# Mutations in a minibinder against a plasmid stabilization protein

The target was a plasmid stabilization protein from Alphaproteobacteria, or possibly one domain of it. Its site combined a largely nonpolar surface of loops and strands with a helical edge carrying positive charge.

Target sequence: MSDITSIAAGISAESPSAARNWLDALDRRFGHLGDMPGLGPSRPDIGREVRLFPHGPYVILYRPTPDGVDIVRVIHGKRDPESWL

Starting binder, 94 residues: SLPESDRKALEFVLGEYNEVVKKIGGKPVRDPKDLKRLKNAAIKAKEKVKSDIVKENTEDLIEAFEKLEKDPNDGHVQFVVQLLFSMVKMLLSQ

Backbone model:
């Protein structure tokens, strides 16, 4: 089960409309990253070619590709960065 | 490639941030007066922006500063502020 599915299910247990809003906003952020893969700062210390992008209390870890981006993880930012990958 | 209003709004909020960061020697922003100043700058910037990405950036800044007003030592929110201003710089470089 993906990071996104797990997080959205947790939010939906409290509020289905909040989960939908969270997913819609996340999708828009993925679109921005696809259009501009260099938008998030590079963090090679976390992982090879990894860049970061915020989404509320979560962090999107992604890698630019020739055709856009690969979304690697969506994780809560309070987790230790050494455990992100 | 940004609309002029978006560029000016981002330049304004970045200028306010740089002025605060310069005065505190690059330390995280924790002073309530500084947090309120930066939140108000982000609110003012949001009123003038047109593009979705810039609107989202300014909305995220407002939320981050509101959280820092309640808990200035929240390490994740301090990190998010750094990411958001890195994005501002990238957007302005376009």
């Amino acid at each position: 089960m993906s990071d996104i599915t797990s997080i959205a299910a947790g939010i939906s247990a409290e509020s289905p409309s909040a989960a939908r809003n969270w997913l819609d906003a996340l999708d828009r952020r993925f679109g921005h990253l696809g259009d501009m893969p260099g938008l998030g700062p590079s963090r090679p210390d976390i992982g090879r070619e990894v860049r970061l992008f915020p989404h509320g209390p979560y962090v999107i870890l992604y890698r630019p590709t020739p055709d856009g981006v690969d979304i690697v993880r969506v994780i809560h930012g309070k987790r230790d960065p050494e455990s992100w990958l | 490639s940004l609309p002029e209003s978006d560029r000016k709004a981002l330049e304004f909020v970045l200028g306010e941030y740089n002025e605060v960061v310069k005065k505190i020697g690059g330390k995280p922003v924790r002073d309530p007066k500084d947090l309120k100043r930066l939140k108000n700058a982000a609110i003012k910037a949001k009123e003038k922006v047109k593009s979705d990405i810039v609107k989202e950036n300014t909305e995220d800044l407002i939320e981050a500063f509101e959280k820092l007003e309640k808990d200035p030592n929240d390490g994740h929110v301090q990190f998010v502020v750094q990411l958001l201003f890195s994005m501002v710089k990238m957007l302005l470089s376009q």

All structures and binding effects described here were predicted by computation, and none was measured in an experiment.

Binder helix 4, from His76 to Leu91, supplied most of the starting interface, lying across target Pro57, Pro54, Leu52, Pro41 and Leu39. On binder helix 3, Ile53 rested against target His32 and Leu39, while Glu56 and Asp60 formed salt bridges with target Arg28 and Arg29, respectively. Each variant was built from and compared with the reference, the best design up to that point.

## L84V and M90S

The predicted outcome for L84V with M90S was a large loss of affinity. On binder helix 4, Leu84 had touched target Pro54, and Met90 had covered target Gly38 and Leu39. The variant could not be placed reliably. Both mutations removed nonpolar surface, so either could have been responsible. The starting design remained the reference.

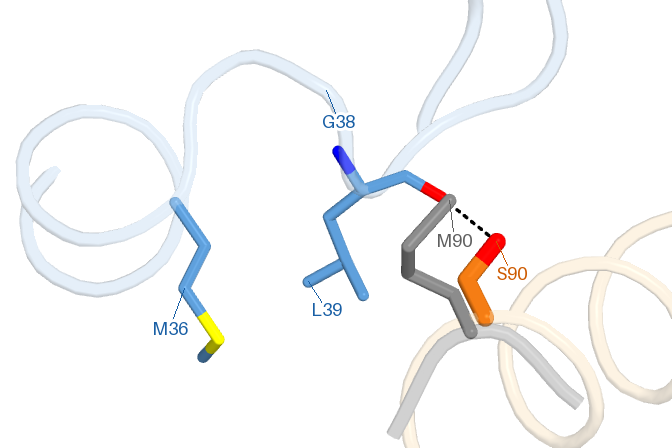
M90S near target Met36, Gly38 and Leu39, with the old side chain gray, the new one orange and target residues blue. Only one of the repeated predictions is pictured each time, with dashes for its possible hydrogen bonds; the description keeps to bonds found in a majority of the models.

## H76Y and S86V

According to the prediction, H76Y with S86V made the binder much worse at holding the target. Binder His76 had hydrogen-bonded to the backbone of target Pro57 and contacted Pro57 and Gly77, while binder Ser86 had met target Pro41. No dependable pose emerged to show whether the longer tyrosine or the branched valine was at fault. Neither was kept.

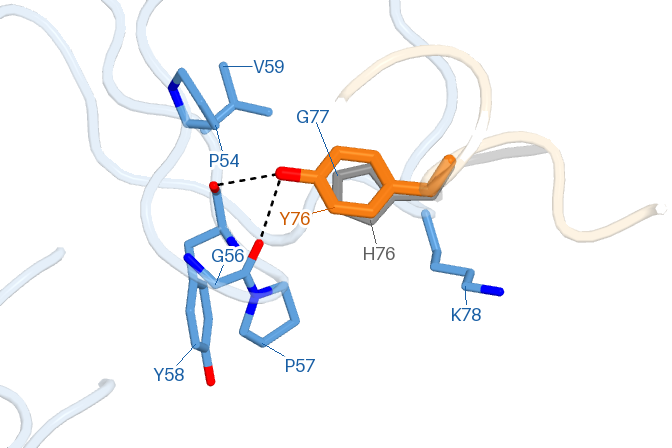
H76Y beside target Pro57, Val59, Gly77 and Lys78.

## M90D

With the reference as the baseline, M90D sharply lowered computed affinity and was dropped. The binding geometry became uncertain. Methionine had offered a flexible, nonpolar cover for target Gly38 and Leu39, and a short, charged aspartate would probably be costly to strip of water there.

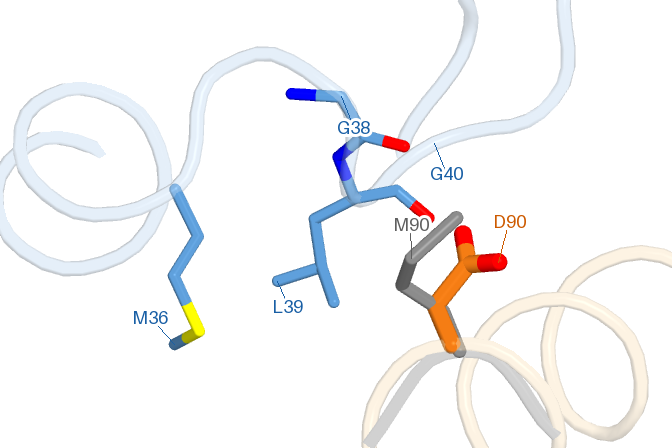
M90D beside target Met36, Gly38, Leu39 and Gly40.

## M87F and M90A

The modelled interaction of the M87F and M90A variant was far weaker than that of the reference. Binder Met87 had sat among target Leu39, Phe53 and Pro54, one helical turn from binder Met90. The variant had no convincing pose and was discarded. Shortening Met90 plausibly uncovered target Gly38 and Leu39, but the effect of the new ring could not be separated from this.

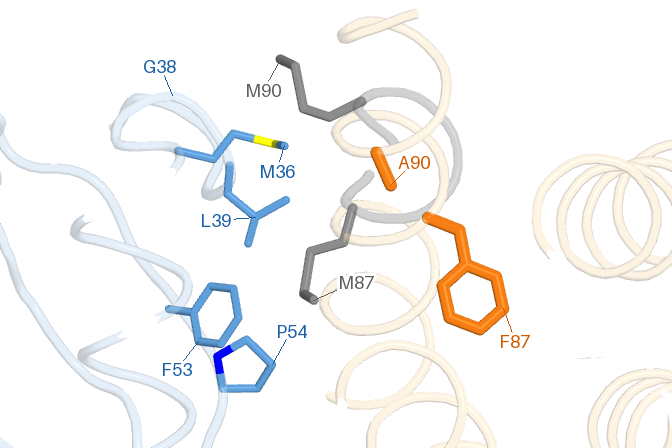
M87F and M90A laid onto the earlier design's pose, near target Gly38, Leu39, Phe53 and Pro54.

## L91F

Once L91F was introduced, the binder was predicted to bind much more loosely. Leu91, near the end of binder helix 4, had nestled against target Met36 and Leu39. Phenylalanine gave no trustworthy arrangement despite also being nonpolar, which suggested that size or shape mattered here. Leucine stayed.

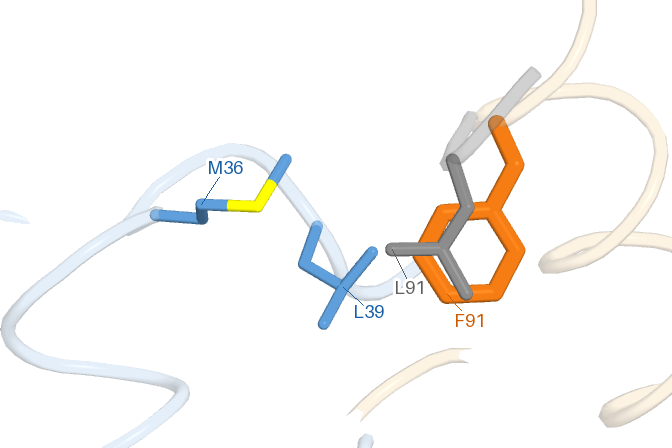
L91F beside target Met36 and Leu39.

## I53N

For I53N, the prediction was a large loss of affinity. The helix 3 isoleucine had leaned on target His32 and Leu39, and with asparagine the binder's placement was unresolved. A polar amide was probably a poor substitute for that hydrocarbon surface. The reference was unchanged.

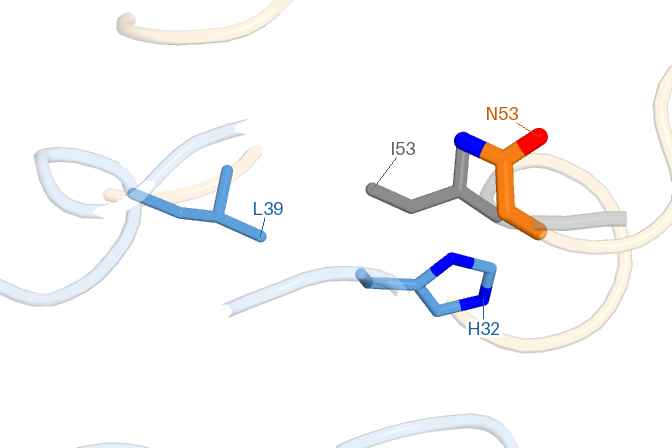
I53N laid onto the earlier design's pose, beside target His32 and Leu39.

## I53T

I53T left the binder much worse at holding the target in the prediction. Threonine still touched target His32 but no longer reached Leu39. Binder Glu56 gained packing against target His32 while losing its salt bridge to Arg28, and binder Met90 lost target Gly38. Threonine shares isoleucine's branching but was apparently too short or too polar, and it was not retained.

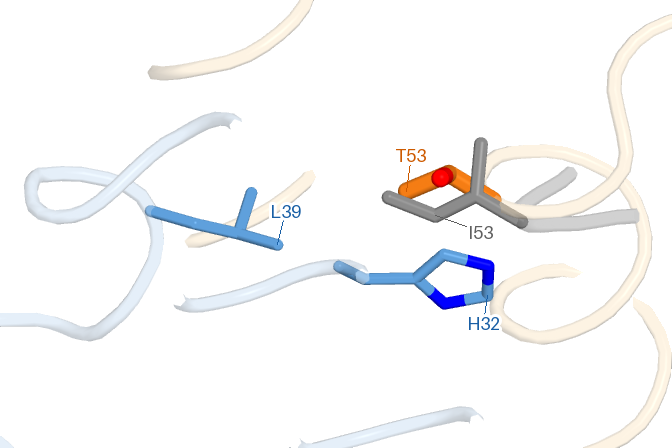
I53T beside target His32 and Leu39.

## L83W and M90N

Relative to the reference, L83W with M90N greatly reduced predicted affinity. Binder Leu83 had fitted among target Pro41, Leu52 and Pro54. Tryptophan may have crowded that space, and asparagine may have served target Gly38 and Leu39 less well than methionine. Without a reliable pose, both explanations remained open. The pair was set aside.

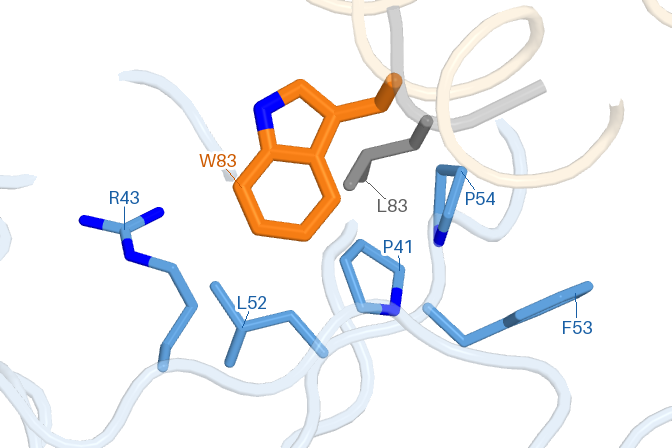
L83W among target Pro41, Arg43, Leu52, Phe53 and Pro54.

## D74Y and V80N

The computed interaction of the D74Y and V80N variant lost strength against the reference. Asp74, in a binder loop, had only grazed target Lys78, and tyrosine found no lasting partner. On helix 4, Asn80 traded valine's contact with target Pro54 for a hydrogen bond to the backbone of target Gly56. That bond apparently did not make up for the lost packing, the lost negative charge, or both. Neither mutation went forward.

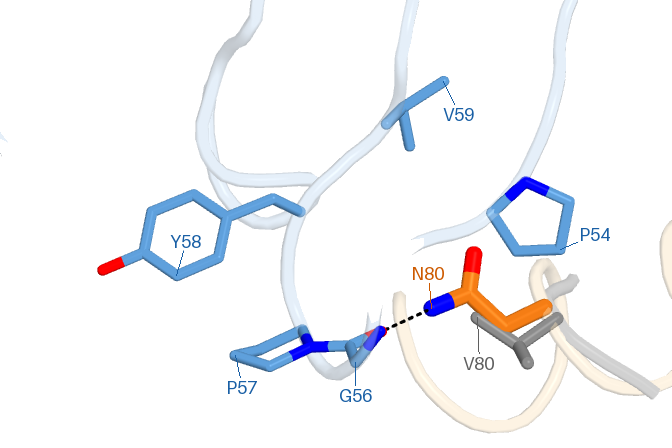
V80N near target Pro54, Gly56 and Pro57.

## L83G and L84I

With L83G and L84I in place, the binder was expected to bind about as before. Gly83 only brushed target Phe53 and Pro54, and Ile84 made no persistent contact. Binder Phe79, however, gained contacts with target Pro41, Phe53 and Pro54, possibly compensating for the missing leucines. Elsewhere, binder Ile53 lost target Leu39, binder Ser86 lost target Pro41, and binder Glu56 lost its hydrogen bond to target His32. The starting design remained the reference.

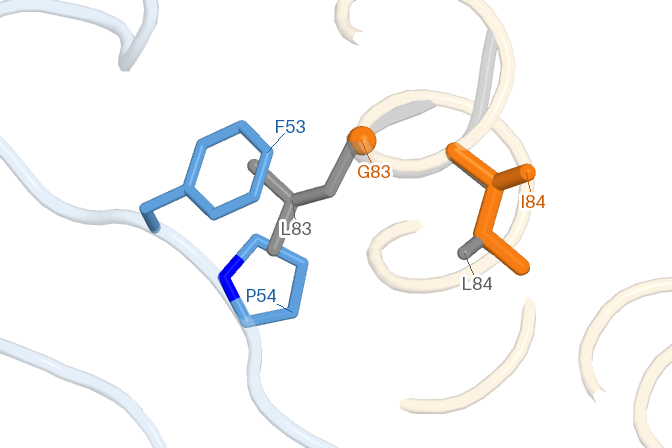
L83G and L84I near target Phe53 and Pro54, with the old binder laid onto the new pose.

## H76F

The predicted result of H76F was a large gain of affinity. Phenylalanine gave up the hydrogen bond to the backbone of target Pro57, kept the packing against Pro57 and Gly77, and also reached target Val59 and Lys78. Broader nonpolar contact seemed to be worth more than the polar bond. The earlier loss with the similar tyrosine might therefore have come from its hydroxyl or from the accompanying S86V. The H76F variant became the reference.

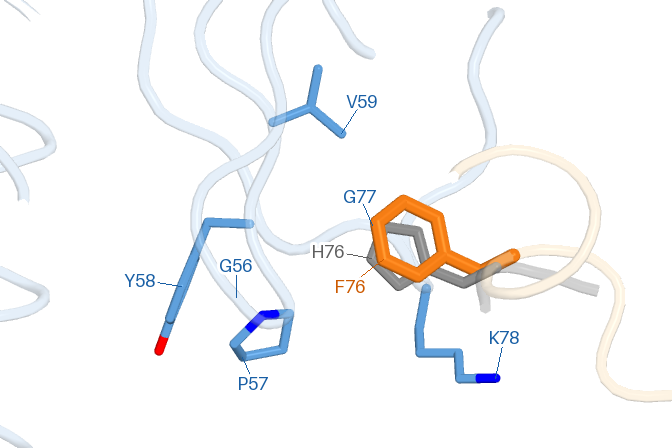
H76F among target Pro57, Val59, Gly77 and Lys78.

## I53T and M90D

According to the prediction, I53T with M90D left the binder far less able to hold the target. Binder Ile53 and Met90 had both touched target Leu39, and their polar replacements yielded no credible pose. Each mutation had already been unfavorable alone, and Phe76 did not rescue the combination, which was dropped.

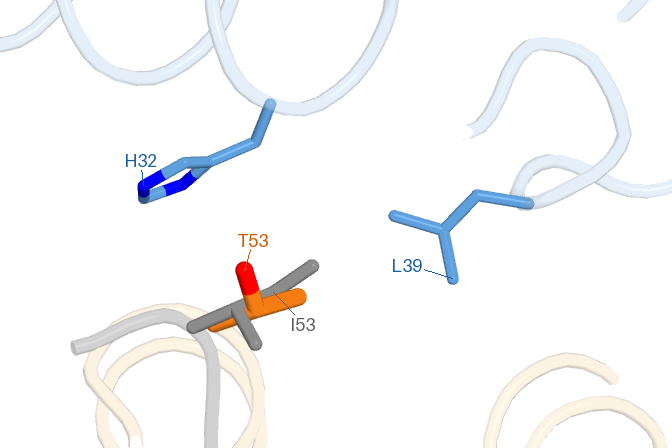
I53T next to target His32 and Leu39.

## L83F

Against the H76F reference, L83F steeply lowered modelled affinity. Leucine had lain among target Pro41, Leu52 and Pro54, whereas the phenylalanine variant could not be positioned with confidence. Together with the tryptophan and glycine variants, this suggested that the position tolerated lost volume more readily than an aromatic ring. Leu83 was retained.

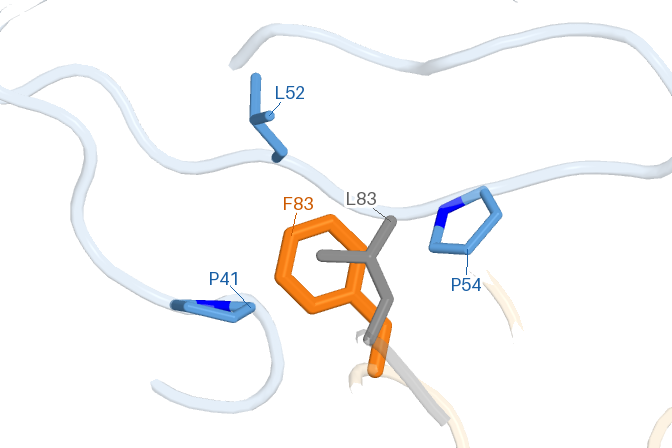
L83F among target Pro41, Leu52 and Pro54.

## S86Y and M87F

The predicted interaction of the S86Y and M87F variant gained strength over the reference. Serine had touched only target Pro41, but Tyr86 extended along the target loop over Leu39, Gly40 and Pro41. Glycine leaves its backbone accessible, which may have suited a flat ring. Binder Phe87 kept target Leu39 and Phe53 but lost Pro54, and binder Ile53 lost target Leu39. The gain belonged to the pair, and both joined H76F in the new reference.

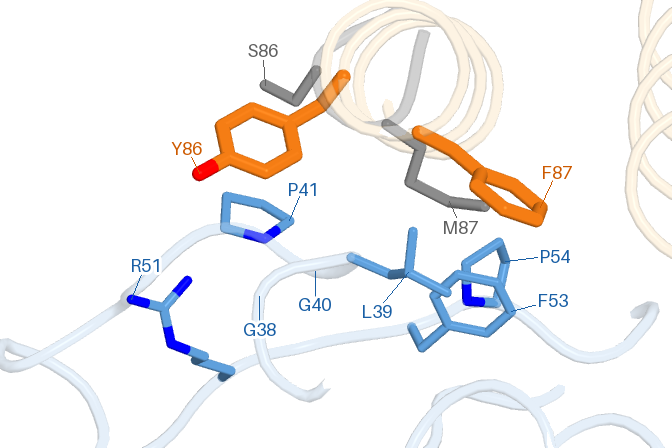
S86Y and M87F beside target Leu39, Gly40, Pro41, Phe53 and Pro54.

## K67V and Y86S

Once K67V and Y86S were made, computed binding became much looser. Position 67 on binder helix 3 had no stable target contact before or after. Ser86 lost target Leu39 and Gly40 and scarcely reached Pro41. Binder Phe76 and Leu91 also lost target Pro57 and Leu39, respectively, although binder Glu56 gained a salt bridge to target Arg29 and binder Asp60 a hydrogen bond to the backbone of target Gly56. Removing the tyrosine was the likelier cause, but K67V could have contributed. The reference stood.

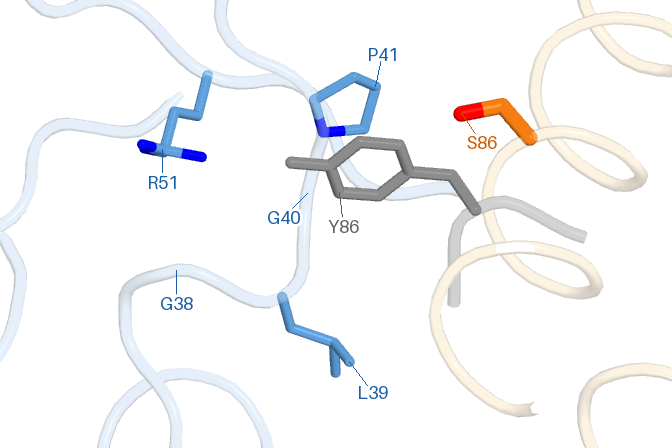
Y86S beside target Leu39, Gly40 and Pro41.

## I53T and Y86S

For I53T with Y86S, a large loss of affinity was predicted. The mutations shortened the binder side chains facing target His32 and the target loop from Leu39 to Pro41, and no reliable complex emerged. Either could have done harm, and neither was carried forward.

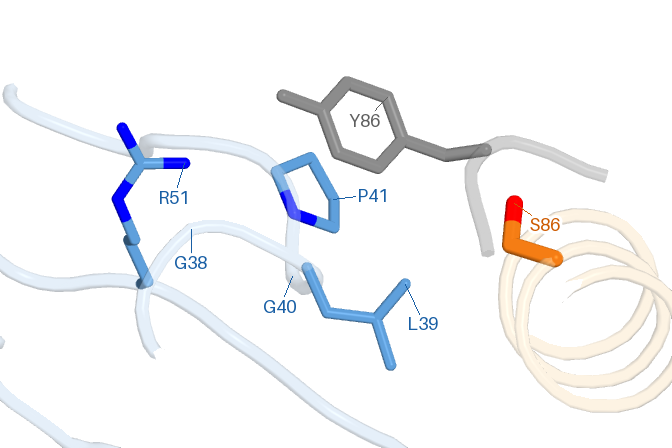
Y86S near target Gly38, Leu39, Gly40, Pro41 and Arg51.

## A9E and Y86S

A9E with Y86S was predicted to make the binder much worse at holding the target. Ala9, on binder helix 1, had made no regular target contact, and the variant's pose was uncertain. Losing Tyr86 from the target loop was the feature shared with the preceding two variants, although it was never tested alone. The reference was kept.

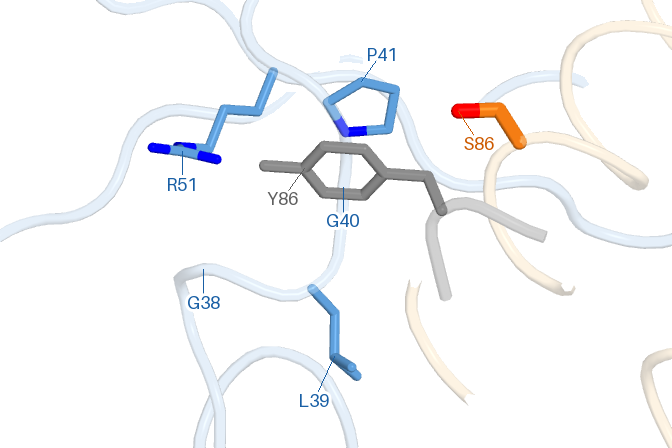
Y86S with target Gly38 through Pro41 and Arg51.

## L68N

Compared with the reference, L68N greatly lowered predicted affinity and was rejected. Neither leucine nor asparagine at this helix 3 position engaged the target steadily, so the contacts did not explain the result. The leucine may have supported the binder's own fold.

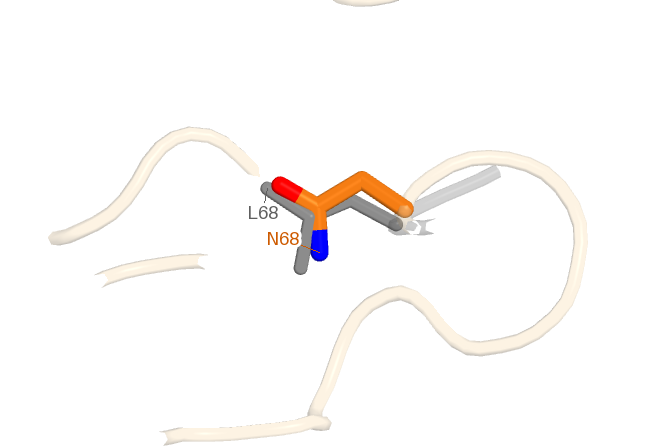
L68N, with no target residue close enough to be drawn.

## The final design: H76F, S86Y and M87F

The best design overall carried H76F, S86Y and M87F. It was predicted to bind far better than the starting design, and its confidently modelled interface included a salt bridge from binder Asp74 to target Lys78.

Final sequence: SLPESDRKALEFVLGEYNEVVKKIGGKPVRDPKDLKRLKNAAIKAKEKVKSDIVKENTEDLIEAFEKLEKDPNDGFVQFVVQLLFYFVKMLLSQ

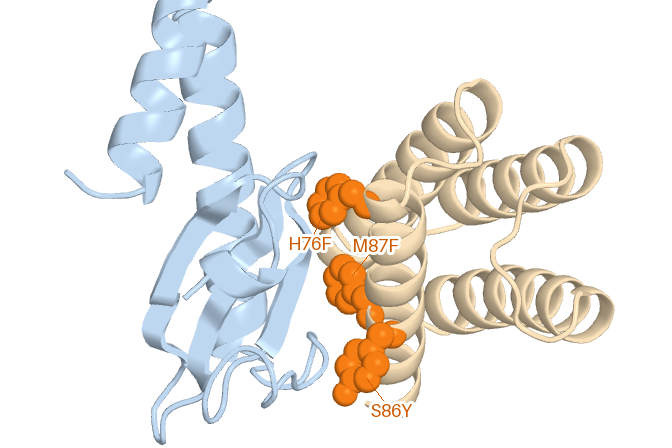
The whole final complex, with the target pale blue, the binder pale orange and the H76F, S86Y and M87F side chains as orange spheres.

## What this target wanted from a binder

The predictions favored a broad, mostly nonpolar face on binder helix 4. Phenylalanine at 76, against target Pro57, Val59 and Gly77, was the only improvement isolated by a single mutation. Tyrosine at 86 and phenylalanine at 87 were favored together, covering target Leu39 through Pro41 and Phe53.

Around these rings, the favored binder kept aliphatic side chains: Val80, Leu83 and Leu84 at target Pro54, Met90 and Leu91 at target Leu39, and Ile53 at target His32. Binder Phe79 lay against target Leu52, and the acidic Glu56, Asp60 and Asp74 paired with target Arg28, Arg29 and Lys78, though none of these four was mutated alone.

The predictions disfavored short or polar side chains at binder positions 53 and 90, aromatic bulk at 83 and 91, and variants that returned Tyr86 to serine. They also favored keeping binder Leu68, even though it lay outside the interface.